# Interface edits in a nanobody designed against a Bacillaceae helix-turn-helix protein

The starting design is a nanobody that sits with its CDR2 and CDR3 loops against a helix-turn-helix domain-containing protein from Bacillaceae. All structures and binding outcomes here are computed rather than measured. Residues are numbered sequentially along each chain, not by an antibody scheme.

Target: MKEVTGKQLERLRNKEGWSKSDVARKLGIKTVSTYANWEYGIRQPDHEMLVKIADLYNVSTDFLLGREVEKSNLSLAFEDGGESLTPDEEEHLEAELKKYRELKKRFMSEKNRDNS

Starting design: QVQLVESGGGSVQAGGSLRLSCAASGKTLSFRTLGWFRQAPGKEREGVAALNPRRGRAYYADSVKGRFTVSLDNAKNTVYLQMNSLKPEDTALYYCAAAYRGPGYSLFEDDYDYWGQGTQVTVSA

Co-folded model of the target and the binder:
């Protein structure tokens, strides 16, 4: 369990190309060894720090704790090393989904008008 | 091309309040992070507050925790900084900042790409 969180932290940091020092700085941690001990499984971040880490990487706390084994299908659909969608890509996909849902809603409305 | 325009600065006595606004030319939900920074005369620019617009949680410098609140109105593409219990030490030029990529929040200016021109806040004793 605790080693899982450490491995998730290392995986996320490596995906961003950040050093342990970079992550400690971004999280407001005074010493790098505090963060390093979390990656090594020697210590555990508390609940408040887990939320900060989740927000830093845009992941769930369940993912950090090893309780969530799947990422968003959109992130995985590209199969390019697991890169997340940028906000611009997310916005575009949301707009297309909205268009589709509006068309679907109109179709369902028209079907209801054609009752027997 | 993103434009950020701050407003709401001014002069106030210690203990007073001000609300700063930052209007974005594009959708605020498109940013990875939004932040407020300040630069006092003769000092380096420092992070004050940051938030990930899609997650909604805000992070603050220790010097302003409990006194400042950042909020977001996505319909108006505007981020706000409510400043309460102002002190003379809060006197500075305040900047709004944004980035599309990188960390989900940051109090460090090197993580931001777009900056406003700033709005002056002056707190008198």
């Amino acid at each position: 369990m605790k080693e899982v969180t450490g491995k998730q932290l290392e995986r996320l940091r490596n995906k961003e190309g950040w050093s342990k020092s970079d992550v400690a700085r971004k999280l407001g941690i005074k010493t790098v060894s505090t963060y390093a001990n979390w990656e090594y499984g020697i210590r555990q971040p508390d609940h408040e720090m887990l939320v900060k880490i989740a927000d830093l990487y845009n992941v769930s706390t369940d993912f950090l704790l090893g309780r969530e084994v799947e990422k968003s299908n959109l992130s995985l659909a590209f199969e390019d090393g697991g890169e997340s969608l940028t906000p611009d890509e997310e916005e575009h996909l949301e707009a297309e989904l909205k268009k589709y849902r509006e068309l679907k809603k109109r179709f369902m409305s028209e079907k209801n008008r054609d009752n027997s | 091309q993103v434009q950020l325009v701050e407003s709401g600065g001014g002069s106030v006595q210690a203990g007073g309040s001000l609300r700063l606004s930052c209007a974005a030319s594009g959708k605020t939900l498109s940013f990875r992070t939004l932040g407020w920074f300040r630069q006092a005369p003769g000092k380096e620019r420092e992070g004050v507050a940051a938030l990930n617009p899609r997650r909604g949680r805000a992070y603050y410098a220790d010097s302003v925790k409990g006194r400042f609140t950042v909020s977001l109105d996505n319909a108006k593409n505007t981020v706000y900084l409510q400043m309460n219990s102002l002190k003379p030490e809060d006197t500075a030029l305040y900047y709004c900042a944004a980035a599309y990529r990188g960390p989900g929040y940051s109090l460090f200016e090197d993580d931001y790409d777009y900056w406003g021109q700033g709005t002056q806040v002056t707190v008198s004793a």

In CDR2, Arg55, Arg57 and Tyr59 converge on target Asp55, while Asn52 hydrogen-bonds to target Asn58. In CDR3, Pro103, Gly104 and Tyr105 lie against target Leu56, and Phe108 and Asp111 meet target Arg25 and Lys26. Binder Lys27 and Arg54 form salt bridges with target Glu91 and Glu90, respectively.

## CDR2 and CDR3 around target Asp55 and Leu56

Trial 1 combines F31H, R55K, Y59A and P103Q. Phe31 has no steady target contact, Arg55 and Tyr59 both engage target Asp55, and Pro103 rests on target Trp18 and Leu56. The variant scores below the starting design and has no reliably predicted pose. Lost packing is a plausible cause, but no single edit can be blamed.

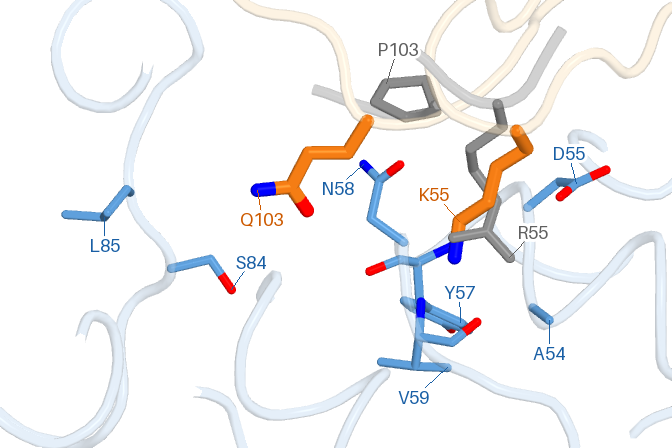
P103Q and R55K near target Asp55, Asn58 and Val59, with old side chains gray, new ones orange and target residues blue. The close-ups each come from a single predicted structure, whose polar contacts are dashed; the text goes by what most predictions agree on, which may be fewer bonds.

Trial 2 makes F31Y, R32P, R54Y and G104T. Phe31 lacks a steady partner, Arg32 grazes target Asn58, Arg54 pairs with target Glu90, and Gly104 forms a backbone hydrogen bond with target Leu56. The set is predicted to weaken binding, and its placement is uncertain. Proline or threonine could distort a loop, though the effects are not separable.

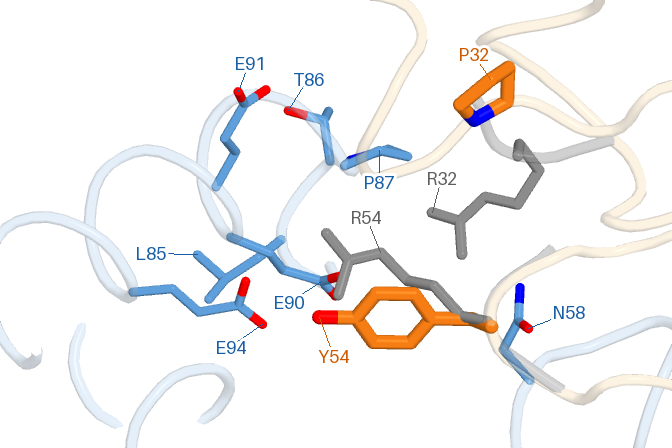
R54Y and R32P, with target Asn58, Glu90 and Glu91.

Trial 3 tests G104R alone, at the glycine bonded to the backbone of target Leu56. It underperforms the starting design in silico, with no dependable pose. Such a close backbone approach may leave no room for a side chain.

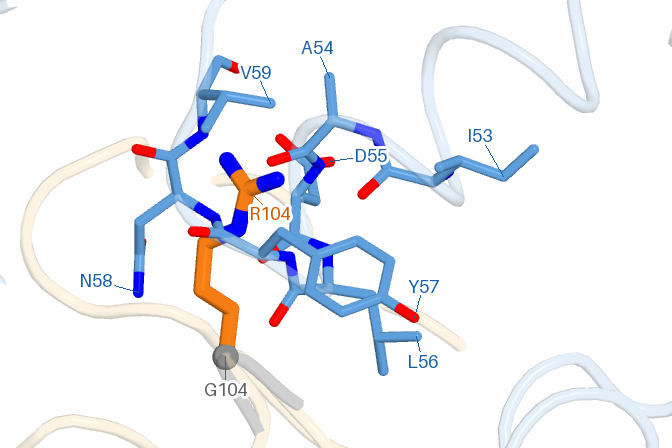
G104R beside target Asp55, Leu56 and Tyr57.

Trial 4, Y59E, replaces a tyrosine that lies against target Lys52 and Asp55 and hydrogen-bonds to the latter. The variant is predicted to bind more weakly. Its contacts are unresolved, but glutamate removes the ring and would bring a negative charge near target Asp55.

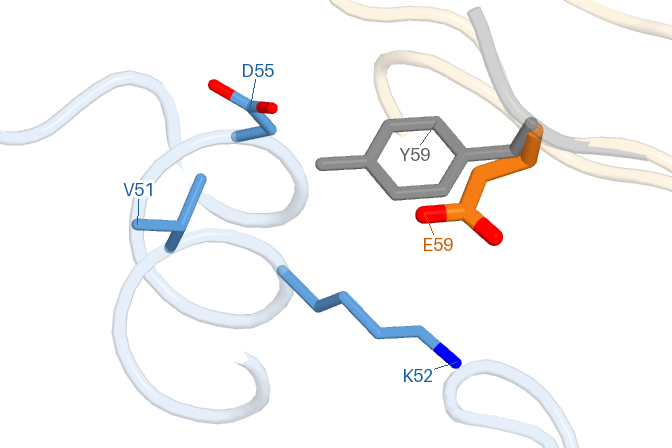
Y59E with target Val51, Lys52 and Asp55.

Trial 5, Y59K, puts the opposite charge against the same target residues. It also scores below the starting design and cannot be placed reliably. Since neither charge substitutes for tyrosine, the ring's packing and the hydrogen bond probably matter most.

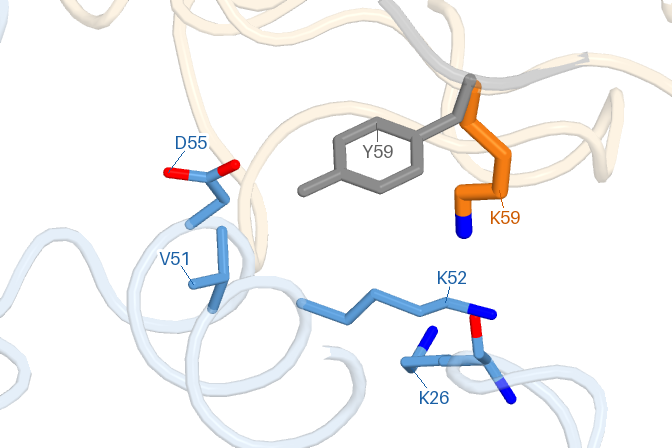
Y59K with target Lys26, Lys52 and Asp55.

## CDR3 along the target helices

Trial 6, F108E, changes the ring that rests on target Arg25. The edit is predicted to weaken binding and yields no clear pose. Although glutamate could pair with arginine, a flat aromatic surface seems to suit this spot better.

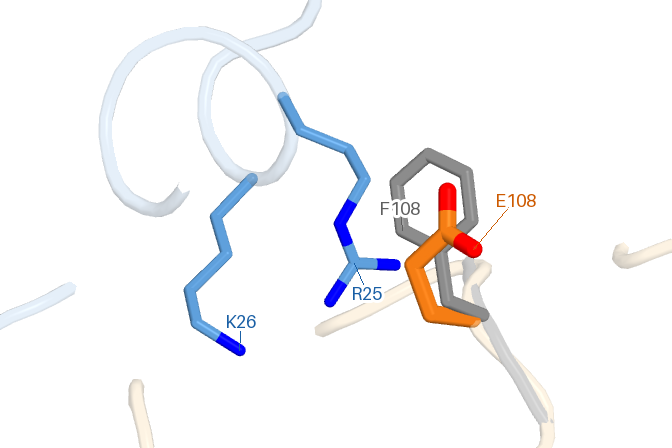
F108E next to target Arg25 and Lys26.

Trial 7, Y105F, removes the hydroxyl from a tyrosine that contacts target Lys52, Asp55 and Leu56 and hydrogen-bonds to the backbone of that lysine. The variant is predicted to bind far more tightly and becomes the best design so far. Phe105 keeps the packing, and binder Arg55 gains hydrogen bonds to the backbone of target Ala54 and Asn58. The hydroxyl may have cost more to bury than its bond returned, and the plain ring may let the loops settle better.

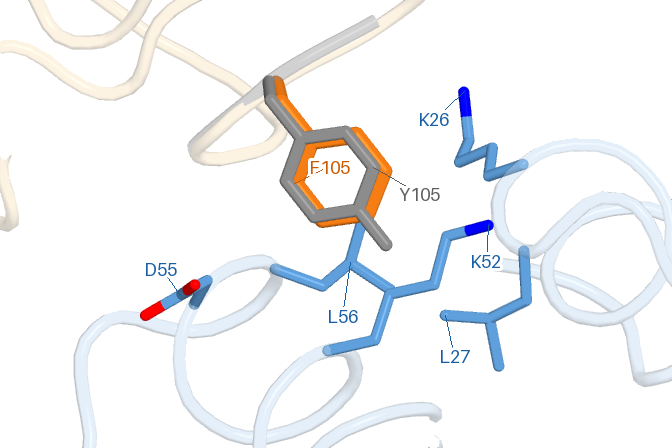
Y105F among target Leu27, Lys52, Asp55 and Leu56.

Trial 8 adds G104I to this design, again at the backbone contact with target Leu56. It is far inferior by the score, without a trustworthy pose. With both arginine and isoleucine disfavored, the position probably needs glycine's small size or backbone freedom.

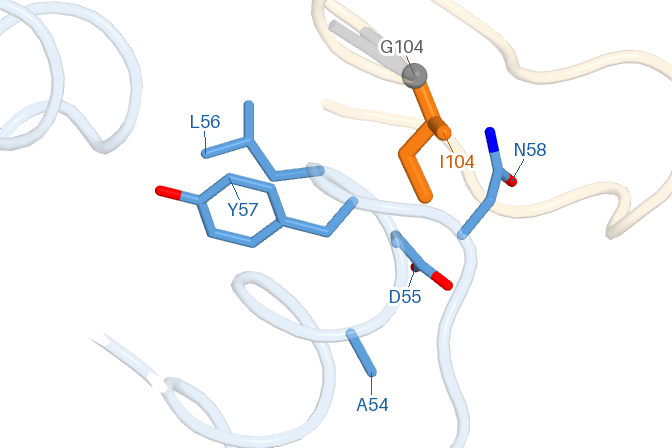
G104I beside target Asp55, Leu56 and Asn58.

Trial 9, Y100S, shrinks a residue with no steady target contact. It outperforms the best design so far in silico and is carried forward with Y105F. Ser100 has no steady contact either, and binder Arg55 loses its bond to target Ala54, so the contacts do not explain the gain.

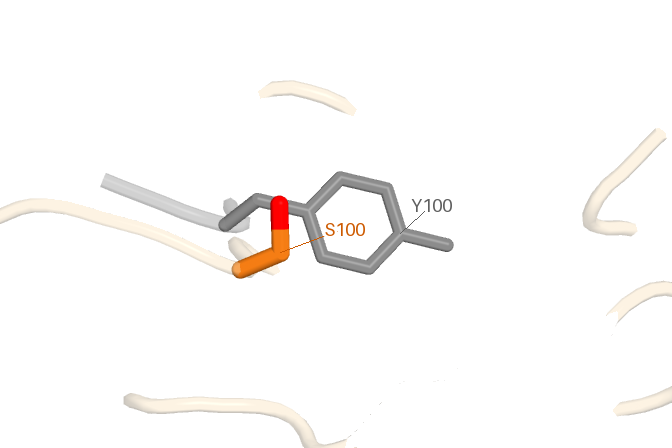
Y100S, with no target residue close enough to draw.

Trial 10, D111Y, replaces the aspartate that forms a salt bridge with target Lys26. The variant is predicted to bind much more weakly. No settled pose emerges, and the likely cause is loss of the charge pair, perhaps compounded by tyrosine's bulk.

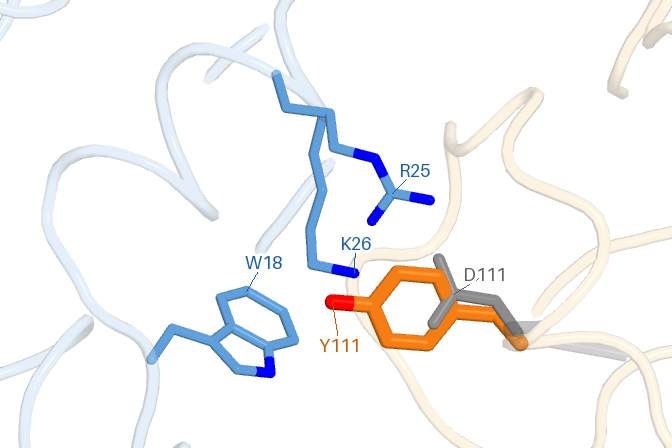
D111Y with target Trp18, Arg25 and Lys26.

## The CDR2 tip and the CDR3 flanks

Trial 11 combines R54L, R55S, D110E and D113S. In the best design so far, Arg54 only brushes target Asn58, while Arg55 lies against target Asp55, Asn58 and Val59 and bonds to the backbone of the latter two. Asp110 pairs with target Arg25, and Asp113 has no steady contact. The combination is predicted to strengthen binding, and all four edits are kept. Leu54 now rests against target Asn58, Ser55 hydrogen-bonds to target Asp55, Glu110 retains the salt bridge, and Ser113 remains without a partner. Shorter side chains may fit the CDR2 tip better than flexible arginines, but no edit is tested alone.

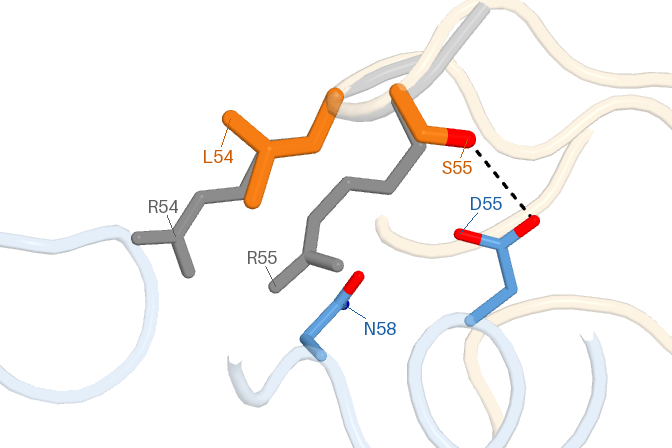
R55S and R54L against target Asp55 and Asn58.

Trial 12, S100D, adds a charge where serine makes no steady contact. It scores about level with the best design so far, so Ser100 stays. The pose shifts, but Asp100 also finds no lasting partner, which may be why the charge matters little.

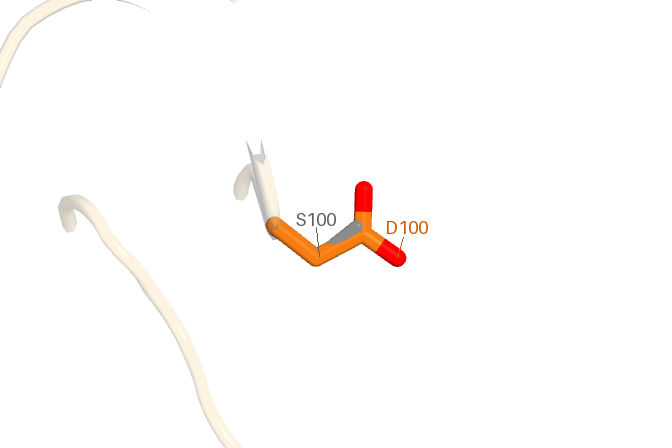
S100D, with no target residue near enough to be shown.

## Contacts spanning target Lys26 and Asp55

Trial 13 makes S30Q, R57N, P103G and D111N. Ser30 has no steady contact, and Arg57 touches target Val51 and pairs with target Asp55. Pro103 covers target Trp18 and Leu56, and Asp111 pairs with target Lys26. The variant scores far below the best design so far and cannot be positioned with confidence. Removing the salt-bridging charges together with the proline's packing probably accounts for this.

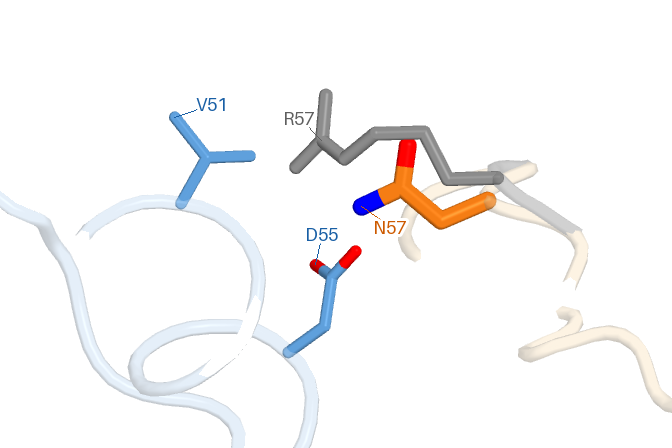
R57N with target Val51 and Asp55.

Trial 14 combines L29G, R57K, F105Y and D111G. Leu29 lacks a steady contact, Arg57 and Asp111 hold the same salt bridges, and Phe105 sits against target Lys52, Asp55 and Leu56. The set greatly underperforms in silico, leaving the pose undetermined. The restored hydroxyl and the missing aspartate are both suspects, given trials 7 and 10, though the other edits may contribute.

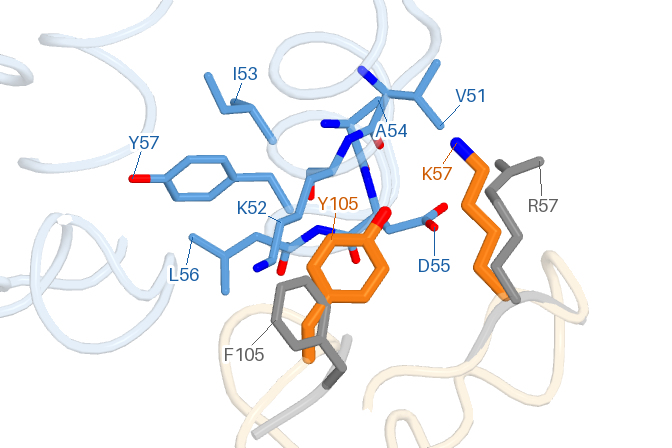
F105Y and R57K with target Val51, Lys52, Asp55 and Leu56.

Trial 15, F105R, changes only the ring lying on target Lys52, Asp55 and Leu56. It is predicted to weaken binding greatly and gives no reliable pose. Arginine's charged tip probably fits poorly beside a leucine and a lysine, consistent with the preference for phenylalanine over the more polar tyrosine.

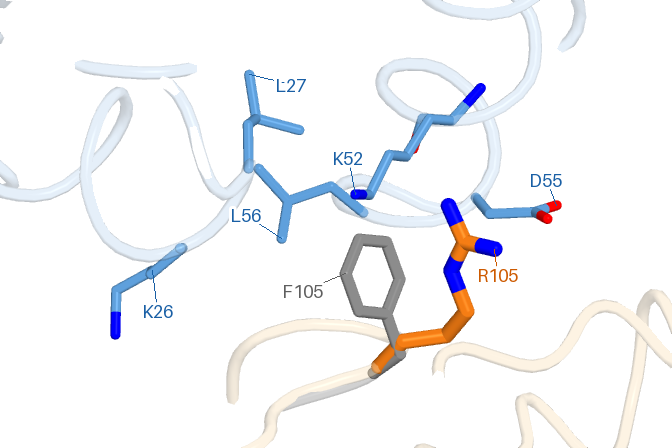
F105R among target Lys26, Leu27, Lys52 and Leu56.

## The whole interface

The best design overall comes from trial 11 and carries R54L, R55S, Y100S, Y105F, D110E and D113S. It is far superior to the starting design by the score, and its interface is predicted with confidence.

Final design: QVQLVESGGGSVQAGGSLRLSCAASGKTLSFRTLGWFRQAPGKEREGVAALNPLSGRAYYADSVKGRFTVSLDNAKNTVYLQMNSLKPEDTALYYCAAASRGPGFSLFEEDYSYWGQGTQVTVSA

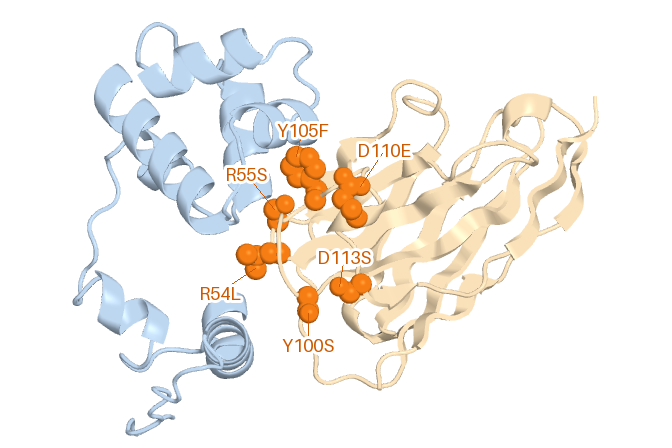
The final complex, with the target pale blue, the binder pale orange and side chains that differ from the start as orange spheres.

The predictions favor a binder that covers target Leu56 with nonpolar groups and surrounds target Asp55 with polar partners. In CDR3, this means phenylalanine at 105 and glycine at 104, alongside Pro103 on target Trp18 and Leu56. In CDR2, it means tyrosine at 59, with Asn52, Ser55 and Arg57 also bonding to target Asp55 and Leu54 against target Asn58. The basic patch of target Arg25 and Lys26 is met by an aromatic ring at binder position 108 and acidic residues at 110 and 111. The initial salt bridges to target Glu90 and Glu91 are absent from the final model and appear dispensable.

Single edits support the choices at binder positions 59, 104, 105, 108 and 111, and serine over tyrosine at the noncontacting position 100. The rest depend on modelled contacts or combined edits. The predictions disfavor a bulky side chain at 104, a charge at 59, a hydroxyl or positive charge at 105, an acid at 108, and loss of the acid at 111.